# Changing an antibody Fv against an ApaG domain-containing protein

The binder covers a patch of strands and loops on an ApaG domain-containing protein from Alphaproteobacteria. The strands offer a histidine and several nonpolar side chains among polar ones, while the loops are rich in acidic and basic residues.

Target sequence: MYCNDDFATERDNGIVISVYNELLNEKAVGDEFCWGYYLRIENNSPDKISLLGRKISITDVKGRQVSVASEGFGGELPELEPGEVFEFEDYATSKASAVLCGSCKIANDRHEIKDIRLPVLSLIANDNGRVLN

Starting antibody Fv: VH: DVQLQESGPSLVKPSQTLSLTCSVTGDSLSIKGWSWIRKFPGNRLEYMGYVDDRDNTKYNPSLKSRISITRDTSKNQYYLDLNSVTTEDTATYYCANDSRNYWGQGTLVTVSA VL: DIVLTQSPATLSVTPGNSVSLSCRASQSISLILHWYQQKSHESPRLLIKYATSRESGIPSRFSGSGSGTDFTLSINSVETEDFGMYFCQQYWDGSITFGGGTKLEIK

This is the structural model for those sequences.
Amino acid sequence: MYCNDDFATERDNGIVISVYNELLNEKAVGDEFCWGYYLRIENNSPDKISLLGRKISITDVKGRQVSVASEGFGGELPELEPGEVFEFEDYATSKASAVLCGSCKIANDRHEIKDIRLPVLSLIANDNGRVLN
Amino acid sequence: DVQLQESGPSLVKPSQTLSLTCSVTGDSLSIKGWSWIRKFPGNRLEYMGYVDDRDNTKYNPSLKSRISITRDTSKNQYYLDLNSVTTEDTATYYCANDSRNYWGQGTLVTVSA
Amino acid sequence: DIVLTQSPATLSVTPGNSVSLSCRASQSISLILHWYQQKSHESPRLLIKYATSRESGIPSRFSGSGSGTDFTLSINSVETEDFGMYFCQQYWDGSITFGGGTKLEIK
Repeated sequence: MYCNDDFATERDNGIVISVYNELLNEKAVGDEFCWGYYLRIENNSPDKISLLGRKISITDVKGRQVSVASEGFGGELPELEPGEVFEFEDYATSKASAVLCGSCKIANDRHEIKDIRLPVLSLIANDNGRVLN
Repeated sequence: DVQLQESGPSLVKPSQTLSLTCSVTGDSLSIKGWSWIRKFPGNRLEYMGYVDDRDNTKYNPSLKSRISITRDTSKNQYYLDLNSVTTEDTATYYCANDSRNYWGQGTLVTVSA
Repeated sequence: DIVLTQSPATLSVTPGNSVSLSCRASQSISLILHWYQQKSHESPRLLIKYATSRESGIPSRFSGSGSGTDFTLSINSVETEDFGMYFCQQYWDGSITFGGGTKLEIK
């Protein structure tokens, strides 16, 4: 269920990617904050797709950047028929508030390879993982 | 079951057009497109091109000026036309579905005067 | 153009032993590599897609590994029906090309 929760969504040619996050520790542990992030990929295209992996960049407020490319999702290459959804949870760490961005690489059954941009995700390091207003 | 079968001439003269037909039988609803691949003497495979279920085509650049791949959905048939052949076009020609898990048996075409 | 180099060209093995076949790409192709088997007088058969995913109906003794530029097809405990040609194939750059093949033959 993804109505009005704090999540970001990107759409590309019938592929819908949604992501949200939650700060998991109120204070830094070993100089690091940790967020869980939840990725939901929905295939609304007419073609079967294979999820080949993702590339994630985390850039903090001081400009420190870490980039990671992962092949597959949890050691698997999920296949999504039209209308199917894949959900995946992972973790991100940073010494300060940061921005998570990246892409998901997919192939369809027409020999097309596409990079689908992930929604830009703000990773906020405060008492409840949100910017207090 | 899906079955693919190539048909056409086994001997073609240089400078002529090689025309082959792929006939598809069985349950083919999941197939999104069809490819032509050839195997030369010496066991080298060359992907020639495909046509998909929306009539989009993609051809090997080395053949792009000479190749045409078309289909007739009412007959469940797919066609290869290769123009201006030479003896170097002598090969076994296969049709296969886009995922290449179904292949025809292959047909040897010799180009010779 | 992306070139796939398969080695060795010929591999002789006694049934029951295990083998590894190599395919190397001239540039990174991520996981966009498929493996095919072709026995004498038969059409090619898809074995492995996307470097590691075994096609339905393919025995578990076949496995694929690698990414980027170096890929391996492994056959554990080769059986007599496994002899024949093995090809790798890529479509990373939009062109579809095959490797030159490895012949697996009885020792």

Every structure and outcome here comes from computation, and none from a laboratory measurement. Binder residues carry H: for the heavy chain or L: for the light chain, and target residues have no prefix. Numbering is sequential along each chain. Each trial is compared with the template, the best design so far.

## Trial 1: H:K32R + L:I96N

H:Lys32 in CDR-H1 has no steady target contact, and L:Ile96 in CDR-L3 rests against His111. Is this variant predicted to bind more tightly than the template?

Result: No, predicted binding is weaker, and the starting design stays. The variant's pose is uncertain, but polar asparagine may be a poor substitute for isoleucine against the histidine ring.

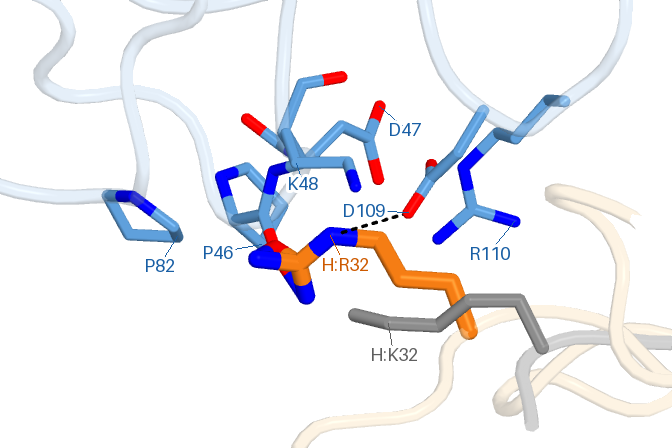
H:K32R is shown with Asp47, Asp109 and Arg110, with the old side chain gray, the new one orange and target residues blue. Here and below, any dashes link polar atoms that lie close in one sampled model; the text follows the consensus of the predictions, so the two can differ.

## Trial 2: H:Y50V + L:L31F

H:Tyr50 in CDR-H2 hydrogen-bonds to the Arg110 backbone, and L:Leu31 in CDR-L1 lies against Glu71. How do these changes affect binding?

Result: They erode predicted binding and are dropped. No reliable pose emerges. Valine cannot supply the tyrosine's hydrogen bond, and phenylalanine may fit poorly beside Glu71, so either could be responsible.

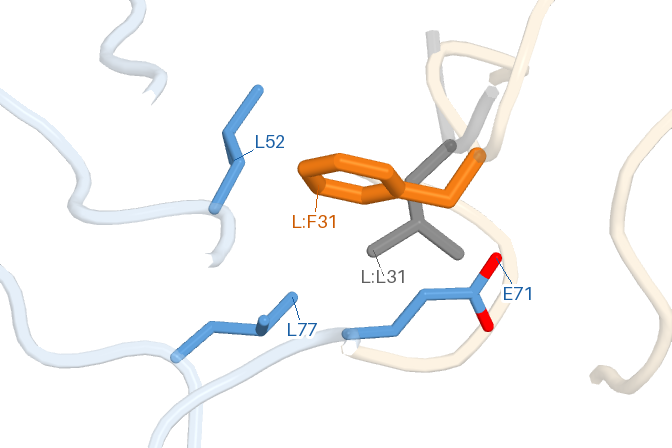
L:L31F is laid onto the earlier design's pose, with Leu52, Glu71 and Leu77.

## Trial 3: H:D52E + H:D98N + L:I32G + L:S53A

H:Asp52 in CDR-H2 forms a salt bridge with Arg110, and H:Asp98 in CDR-H3 hydrogen-bonds to His111. L:Ile32 in CDR-L1 contacts Ile113, while L:Ser53 in CDR-L2 grazes Leu77. Is binding tighter, looser or the same?

Result: Far looser, by prediction, so the template stands. The binder cannot be placed with confidence. Glycine removes nonpolar surface and the longer glutamate may misalign a salt bridge, but the effects cannot be separated.

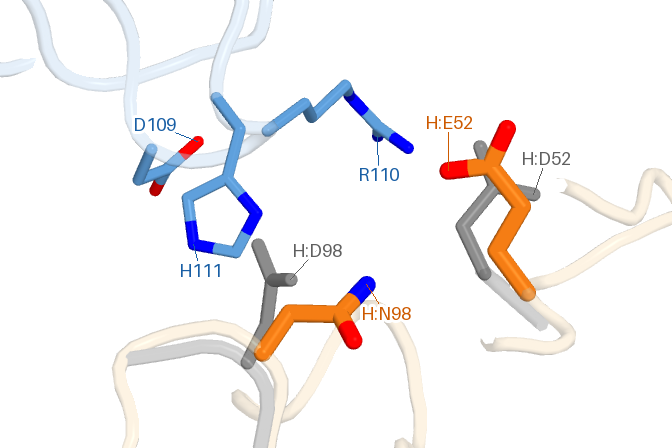
H:D52E + H:D98N is laid onto the earlier design's pose, with Asp109, Arg110 and His111.

## Trial 4: H:R54S + H:R100F

H:Arg54 in CDR-H2 sits near the similarly charged Arg110, and H:Arg100 in CDR-H3 hydrogen-bonds to His111. Does replacing both tighten modelled binding?

Result: No, modelled binding is much weaker, and the pair is discarded. Any relief of repulsion may be outweighed by the lost hydrogen bond, though the pose is too uncertain to tell.

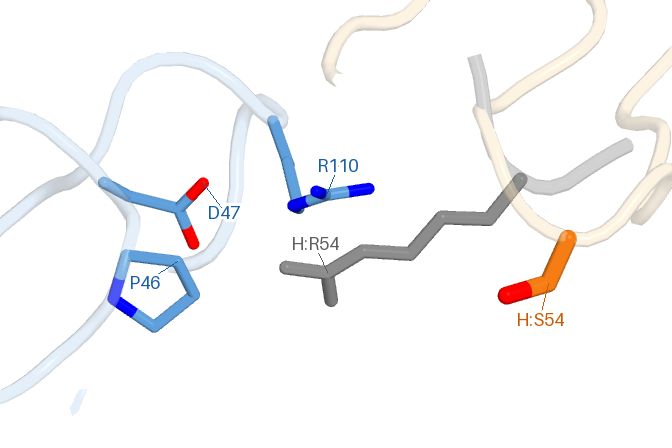
H:R54S is shown with Pro46, Asp47 and Arg110.

## Trial 5: L:Y91F

L:Tyr91 in CDR-L3 nestles against His111 and Ile113. What does removing its hydroxyl do to binding?

Result: It sharply erodes predicted binding, and the template is unchanged. The hydroxyl appears to matter in this setting, but the contacts do not explain why, and the variant has no dependable pose.

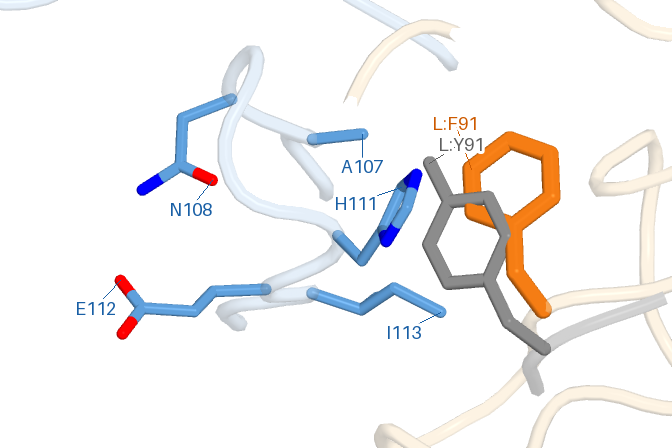
L:Y91F is laid onto the earlier design's pose, with Ala107, His111 and Ile113.

## Trial 6: H:G33L + H:R100F

H:Gly33 in CDR-H1 makes no consistent contact, while H:Arg100 hydrogen-bonds to His111. What is the verdict: tighter, looser or the same?

Result: Tighter, as computed, and this becomes the template. H:Leu33 lies against Arg110 and H:Phe100 against His111. H:Arg54 is no longer close to Arg110, although H:Asp98 now sits near the like charge of Asp109.

Nonpolar side chains plausibly suit the arginine's hydrocarbon stem and the histidine's ring. Since H:R100F also appears in trial 4, it does not guarantee a gain by itself.

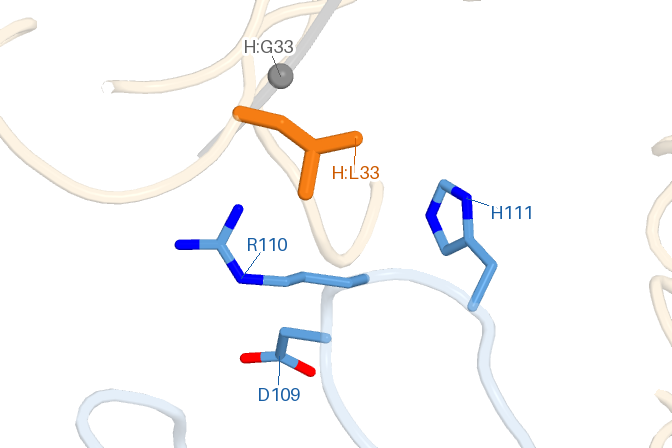
H:G33L is shown with Asp109, Arg110 and His111.

## Trial 7: L:I32K + L:K49R

L:Ile32 touches Ile113, and the framework residue L:Lys49 forms a salt bridge with Glu79 close to Lys48. Is this variant expected to bind more tightly?

Result: No, it is expected to bind far more weakly and is set aside. Its placement is unresolved. A charge beside nonpolar Ile113 could be costly, as could a bulkier cation near Lys48.

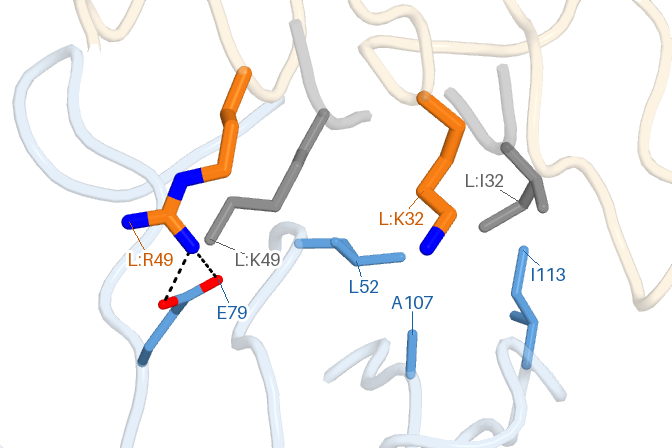
L:I32K + L:K49R is shown with Leu52, Glu79, Ala107 and Ile113.

## Trial 8: H:D53Y + L:Y91S

H:Asp53 in CDR-H2 pairs with the charge of Arg110, and L:Tyr91 contacts His111 and Ile113. How does binding respond?

Result: Predicted binding falls steeply, and the template stays. No convincing pose is found, but losing both a salt bridge and an aromatic ring is a plausible cause.

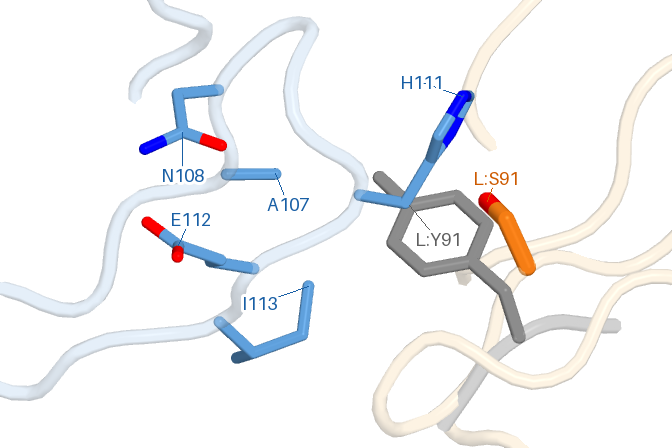
L:Y91S is shown with Ala107, His111 and Ile113.

## Trial 9: H:L33F + H:D98N + L:L31V + L:I32F

H:Leu33 rests on Arg110, and H:Asp98, near Asp109, hydrogen-bonds through its backbone to His111. L:Leu31 contacts Glu71 and Leu77, and L:Ile32 meets Ile113. Does binding come out tighter, looser or the same?

Result: Much looser in the prediction, so none of these changes is kept. The new rings may crowd the interface, but without a trustworthy pose no single change can be blamed.

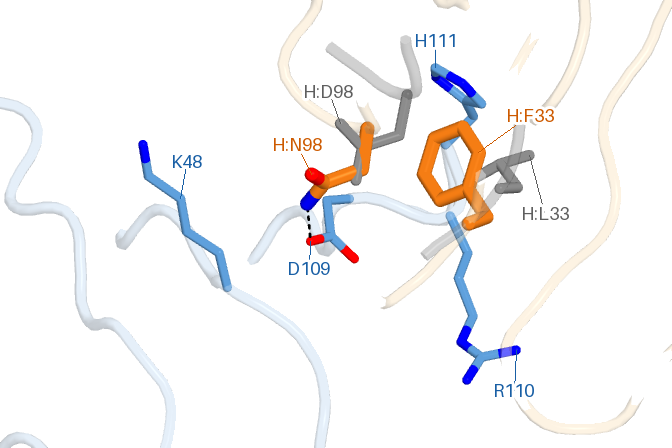
H:L33F + H:D98N is shown with Lys48, Asp109, Arg110 and His111.

## Trial 10: L:L31G + L:I96V

L:Leu31 lies against Glu71 and Leu77, and L:Ile96 against His111. Does shrinking both give tighter computed binding?

Result: No, computed binding is essentially unchanged, and the template is retained. L:Gly31 loses steady contact, and L:Val96 only brushes His111. Meanwhile H:Lys32 gains a hydrogen bond to the Pro46 backbone, a salt bridge with Asp47 and contact with Asp109, and L:Lys49 is no longer near Lys48. These shifts may offset the lost packing.

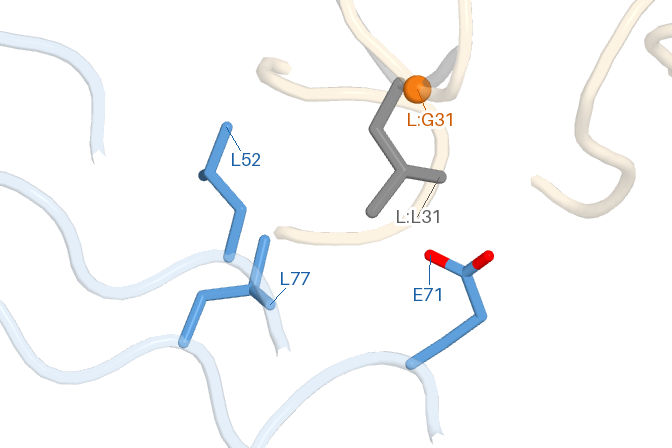
L:L31G is shown with Leu52, Glu71 and Leu77.

## Trial 11: L:Y50W + L:Y91S

L:Tyr50 in CDR-L2 covers Ser50, Leu52 and Ala107, while L:Tyr91 covers His111 and Ile113. What happens to binding?

Result: Modelled binding erodes greatly, and both tyrosines stay. The pose is unclear. Tryptophan may be too large, and serine too small, although L:Y91S is not isolated here or in trial 8.

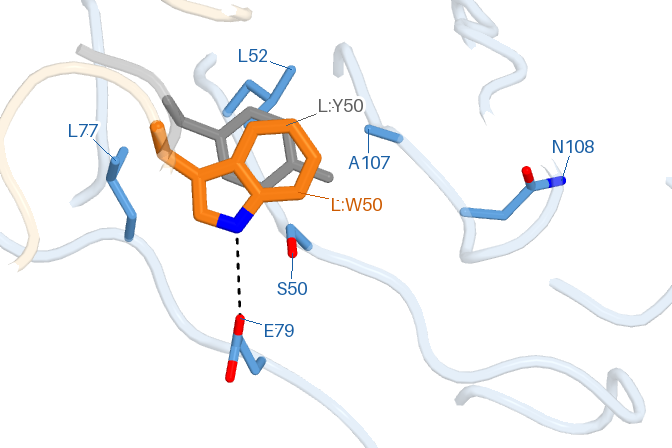
L:Y50W is shown with Ser50, Leu52 and Ala107.

## Trial 12: H:D98G

H:Asp98 holds its negative charge near Asp109 while its backbone hydrogen-bonds to His111. With glycine here, is binding tighter, looser or the same?

Result: Tighter, by prediction, and the change is carried forward. The backbone hydrogen bond survives. H:Lys32 gains salt bridges with Asp47 and Asp109 and a hydrogen bond to the Pro46 backbone, while L:Ile96 loses its packing against His111. Removing the carboxylate probably relieves repulsion and lets Asp109 pair with the lysine.

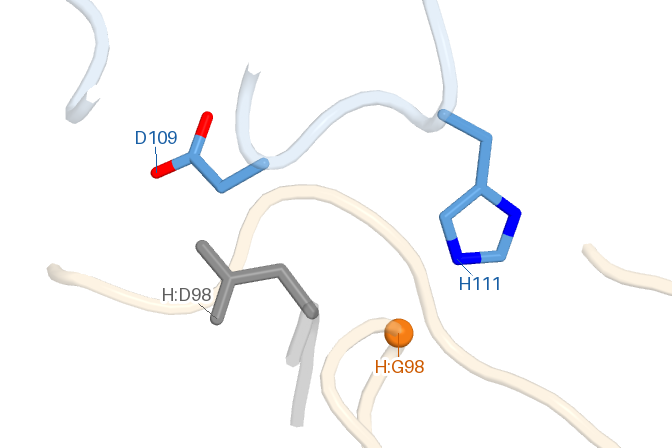
H:D98G is shown with Asp109 and His111.

## Trial 13: H:L33M + H:F100L + L:L31G + L:Y91L

H:Leu33 now contacts Arg110 and His111, and H:Phe100 meets His111. L:Leu31 touches Glu71 and Leu77, and L:Tyr91 spans His111 and Ile113. Is this variant predicted to bind more tightly?

Result: No, predicted binding is far weaker, and the template holds. H:Met33 keeps the leucine's contacts, but H:Leu100 and L:Gly31 have no steady partners, and L:Leu91 reaches only His111. H:Lys32 loses its Asp109 salt bridge and its packing against Arg110, and L:Trp92 loses Ile113. The leucines may lack the rings' broad surface, though no change is isolated.

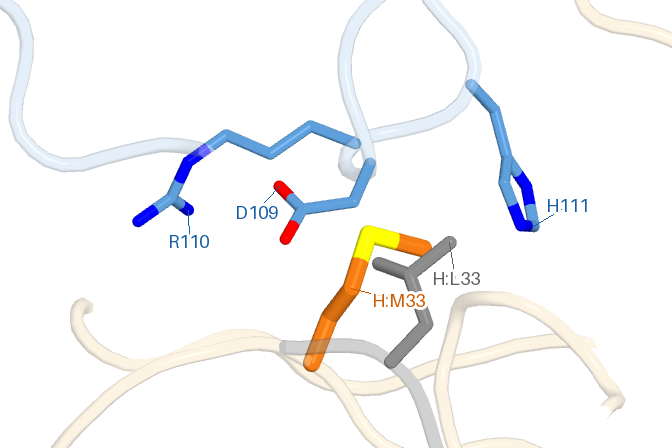
H:L33M is shown with Asp109, Arg110 and His111.

## Trial 14: L:I32V + L:T52R + L:S53K + L:Y91F

L:Ile32 contacts Ile113, and L:Tyr91 contacts His111 and Ile113. In CDR-L2, L:Thr52 and L:Ser53 only skim Leu77. How do these changes alter binding?

Result: They boost predicted binding, and all enter the template. L:Arg52 forms a salt bridge with Glu71, while L:Lys53 lies along Leu77 and hydrogen-bonds to its backbone. L:Val32 and L:Phe91 preserve the earlier contacts. L:Ile96 regains His111, and L:Leu31 loses Leu77.

The long basic side chains may drive the gain by reaching partners the short ones cannot. L:Y91F, harmful alone in trial 5, is either tolerated or outweighed here.

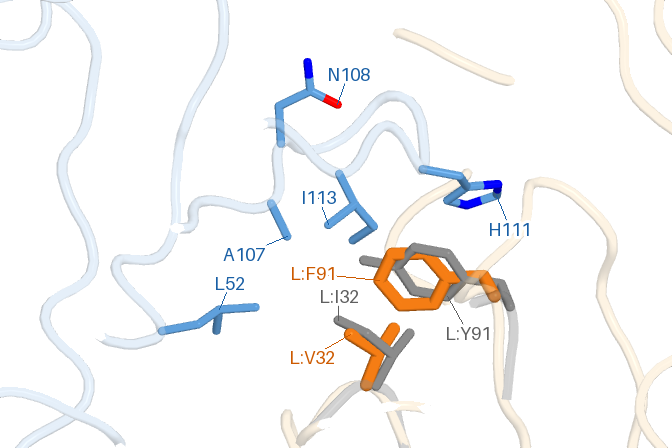
L:I32V + L:Y91F is shown with Leu52, Ala107, His111 and Ile113.

## Trial 15: L:R52Y

L:Arg52 forms a salt bridge with Glu71. Does tyrosine make binding tighter, looser or the same?

Result: Looser, as modelled, so arginine stays. L:Tyr52 leans on Leu77 instead, which suggests that this packing is worth less than the charge pair.

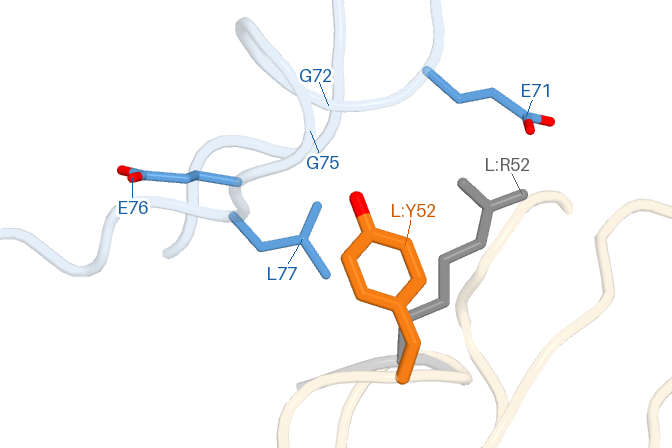
L:R52Y is shown with Glu71, Glu76 and Leu77.

## Trial 16: L:V32M

L:Val32 sits against Ile113. Is the methionine variant expected to bind more tightly than the template?

Result: No, expected binding is weaker, and valine stays. L:Met32 reaches Leu52 as well as Ile113, but L:Phe91 loses His111 and Ile113, and L:Trp92 loses Lys105. The longer side chain seems to displace these aromatic residues.

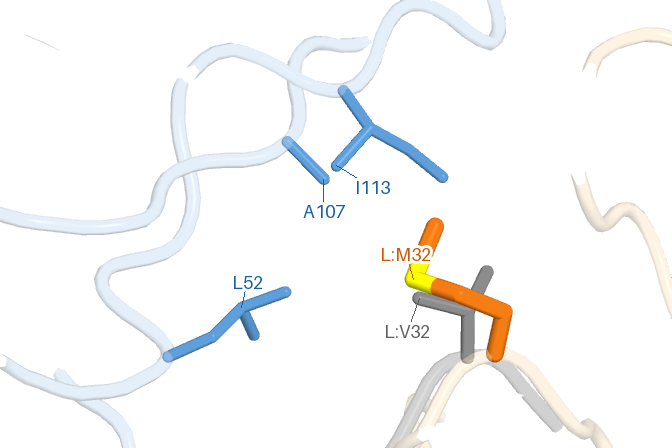
L:V32M is shown with Leu52, Ala107 and Ile113.

## H:G33L + H:D98G + H:R100F + L:I32V + L:T52R + L:S53K + L:Y91F

The best design overall comes from trial 14 and includes the changes from trials 6 and 12. It is predicted to bind far better than the start, with moderate confidence in the modelled interface.

Final sequence: VH: DVQLQESGPSLVKPSQTLSLTCSVTGDSLSIKLWSWIRKFPGNRLEYMGYVDDRDNTKYNPSLKSRISITRDTSKNQYYLDLNSVTTEDTATYYCANGSFNYWGQGTLVTVSA VL: DIVLTQSPATLSVTPGNSVSLSCRASQSISLVLHWYQQKSHESPRLLIKYARKRESGIPSRFSGSGSGTDFTLSINSVETEDFGMYFCQQFWDGSITFGGGTKLEIK

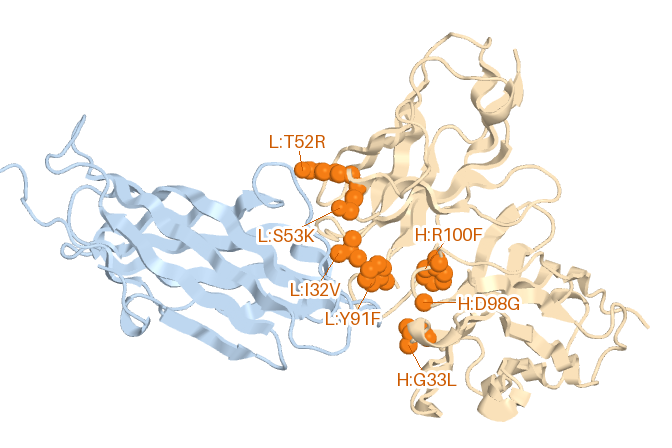
The whole final complex is shown with the target pale blue, the binder pale orange and side chains that differ from the start as orange spheres.

## What does this target want from a binder?

The predictions favor nonpolar and aromatic cover around His111 and Ile113, supplied by H:Leu33, H:Phe100, L:Phe91, L:Trp92 and L:Ile96, with a compact branched side chain such as L:Val32 alongside. L:Tyr50 extends that cover over Leu52 and Ala107.

Around this patch, they favor complementary charges: H:Lys32 for Asp47 and Asp109, H:Asp53 for Arg110, L:Lys49 for Glu79 and L:Arg52 for Glu71. L:Lys53 adds a donor for the Leu77 backbone, and H:Gly98 bonds to His111 without needing a side chain.

Single changes argue against aspartate at H:98, methionine at L:32 and trading the charge at L:52 for tyrosine. Combined changes suggest, less firmly, avoiding glycine, lysine or phenylalanine at L:32 and keeping a ring at L:91, where even the choice between tyrosine and phenylalanine may depend on the surrounding design.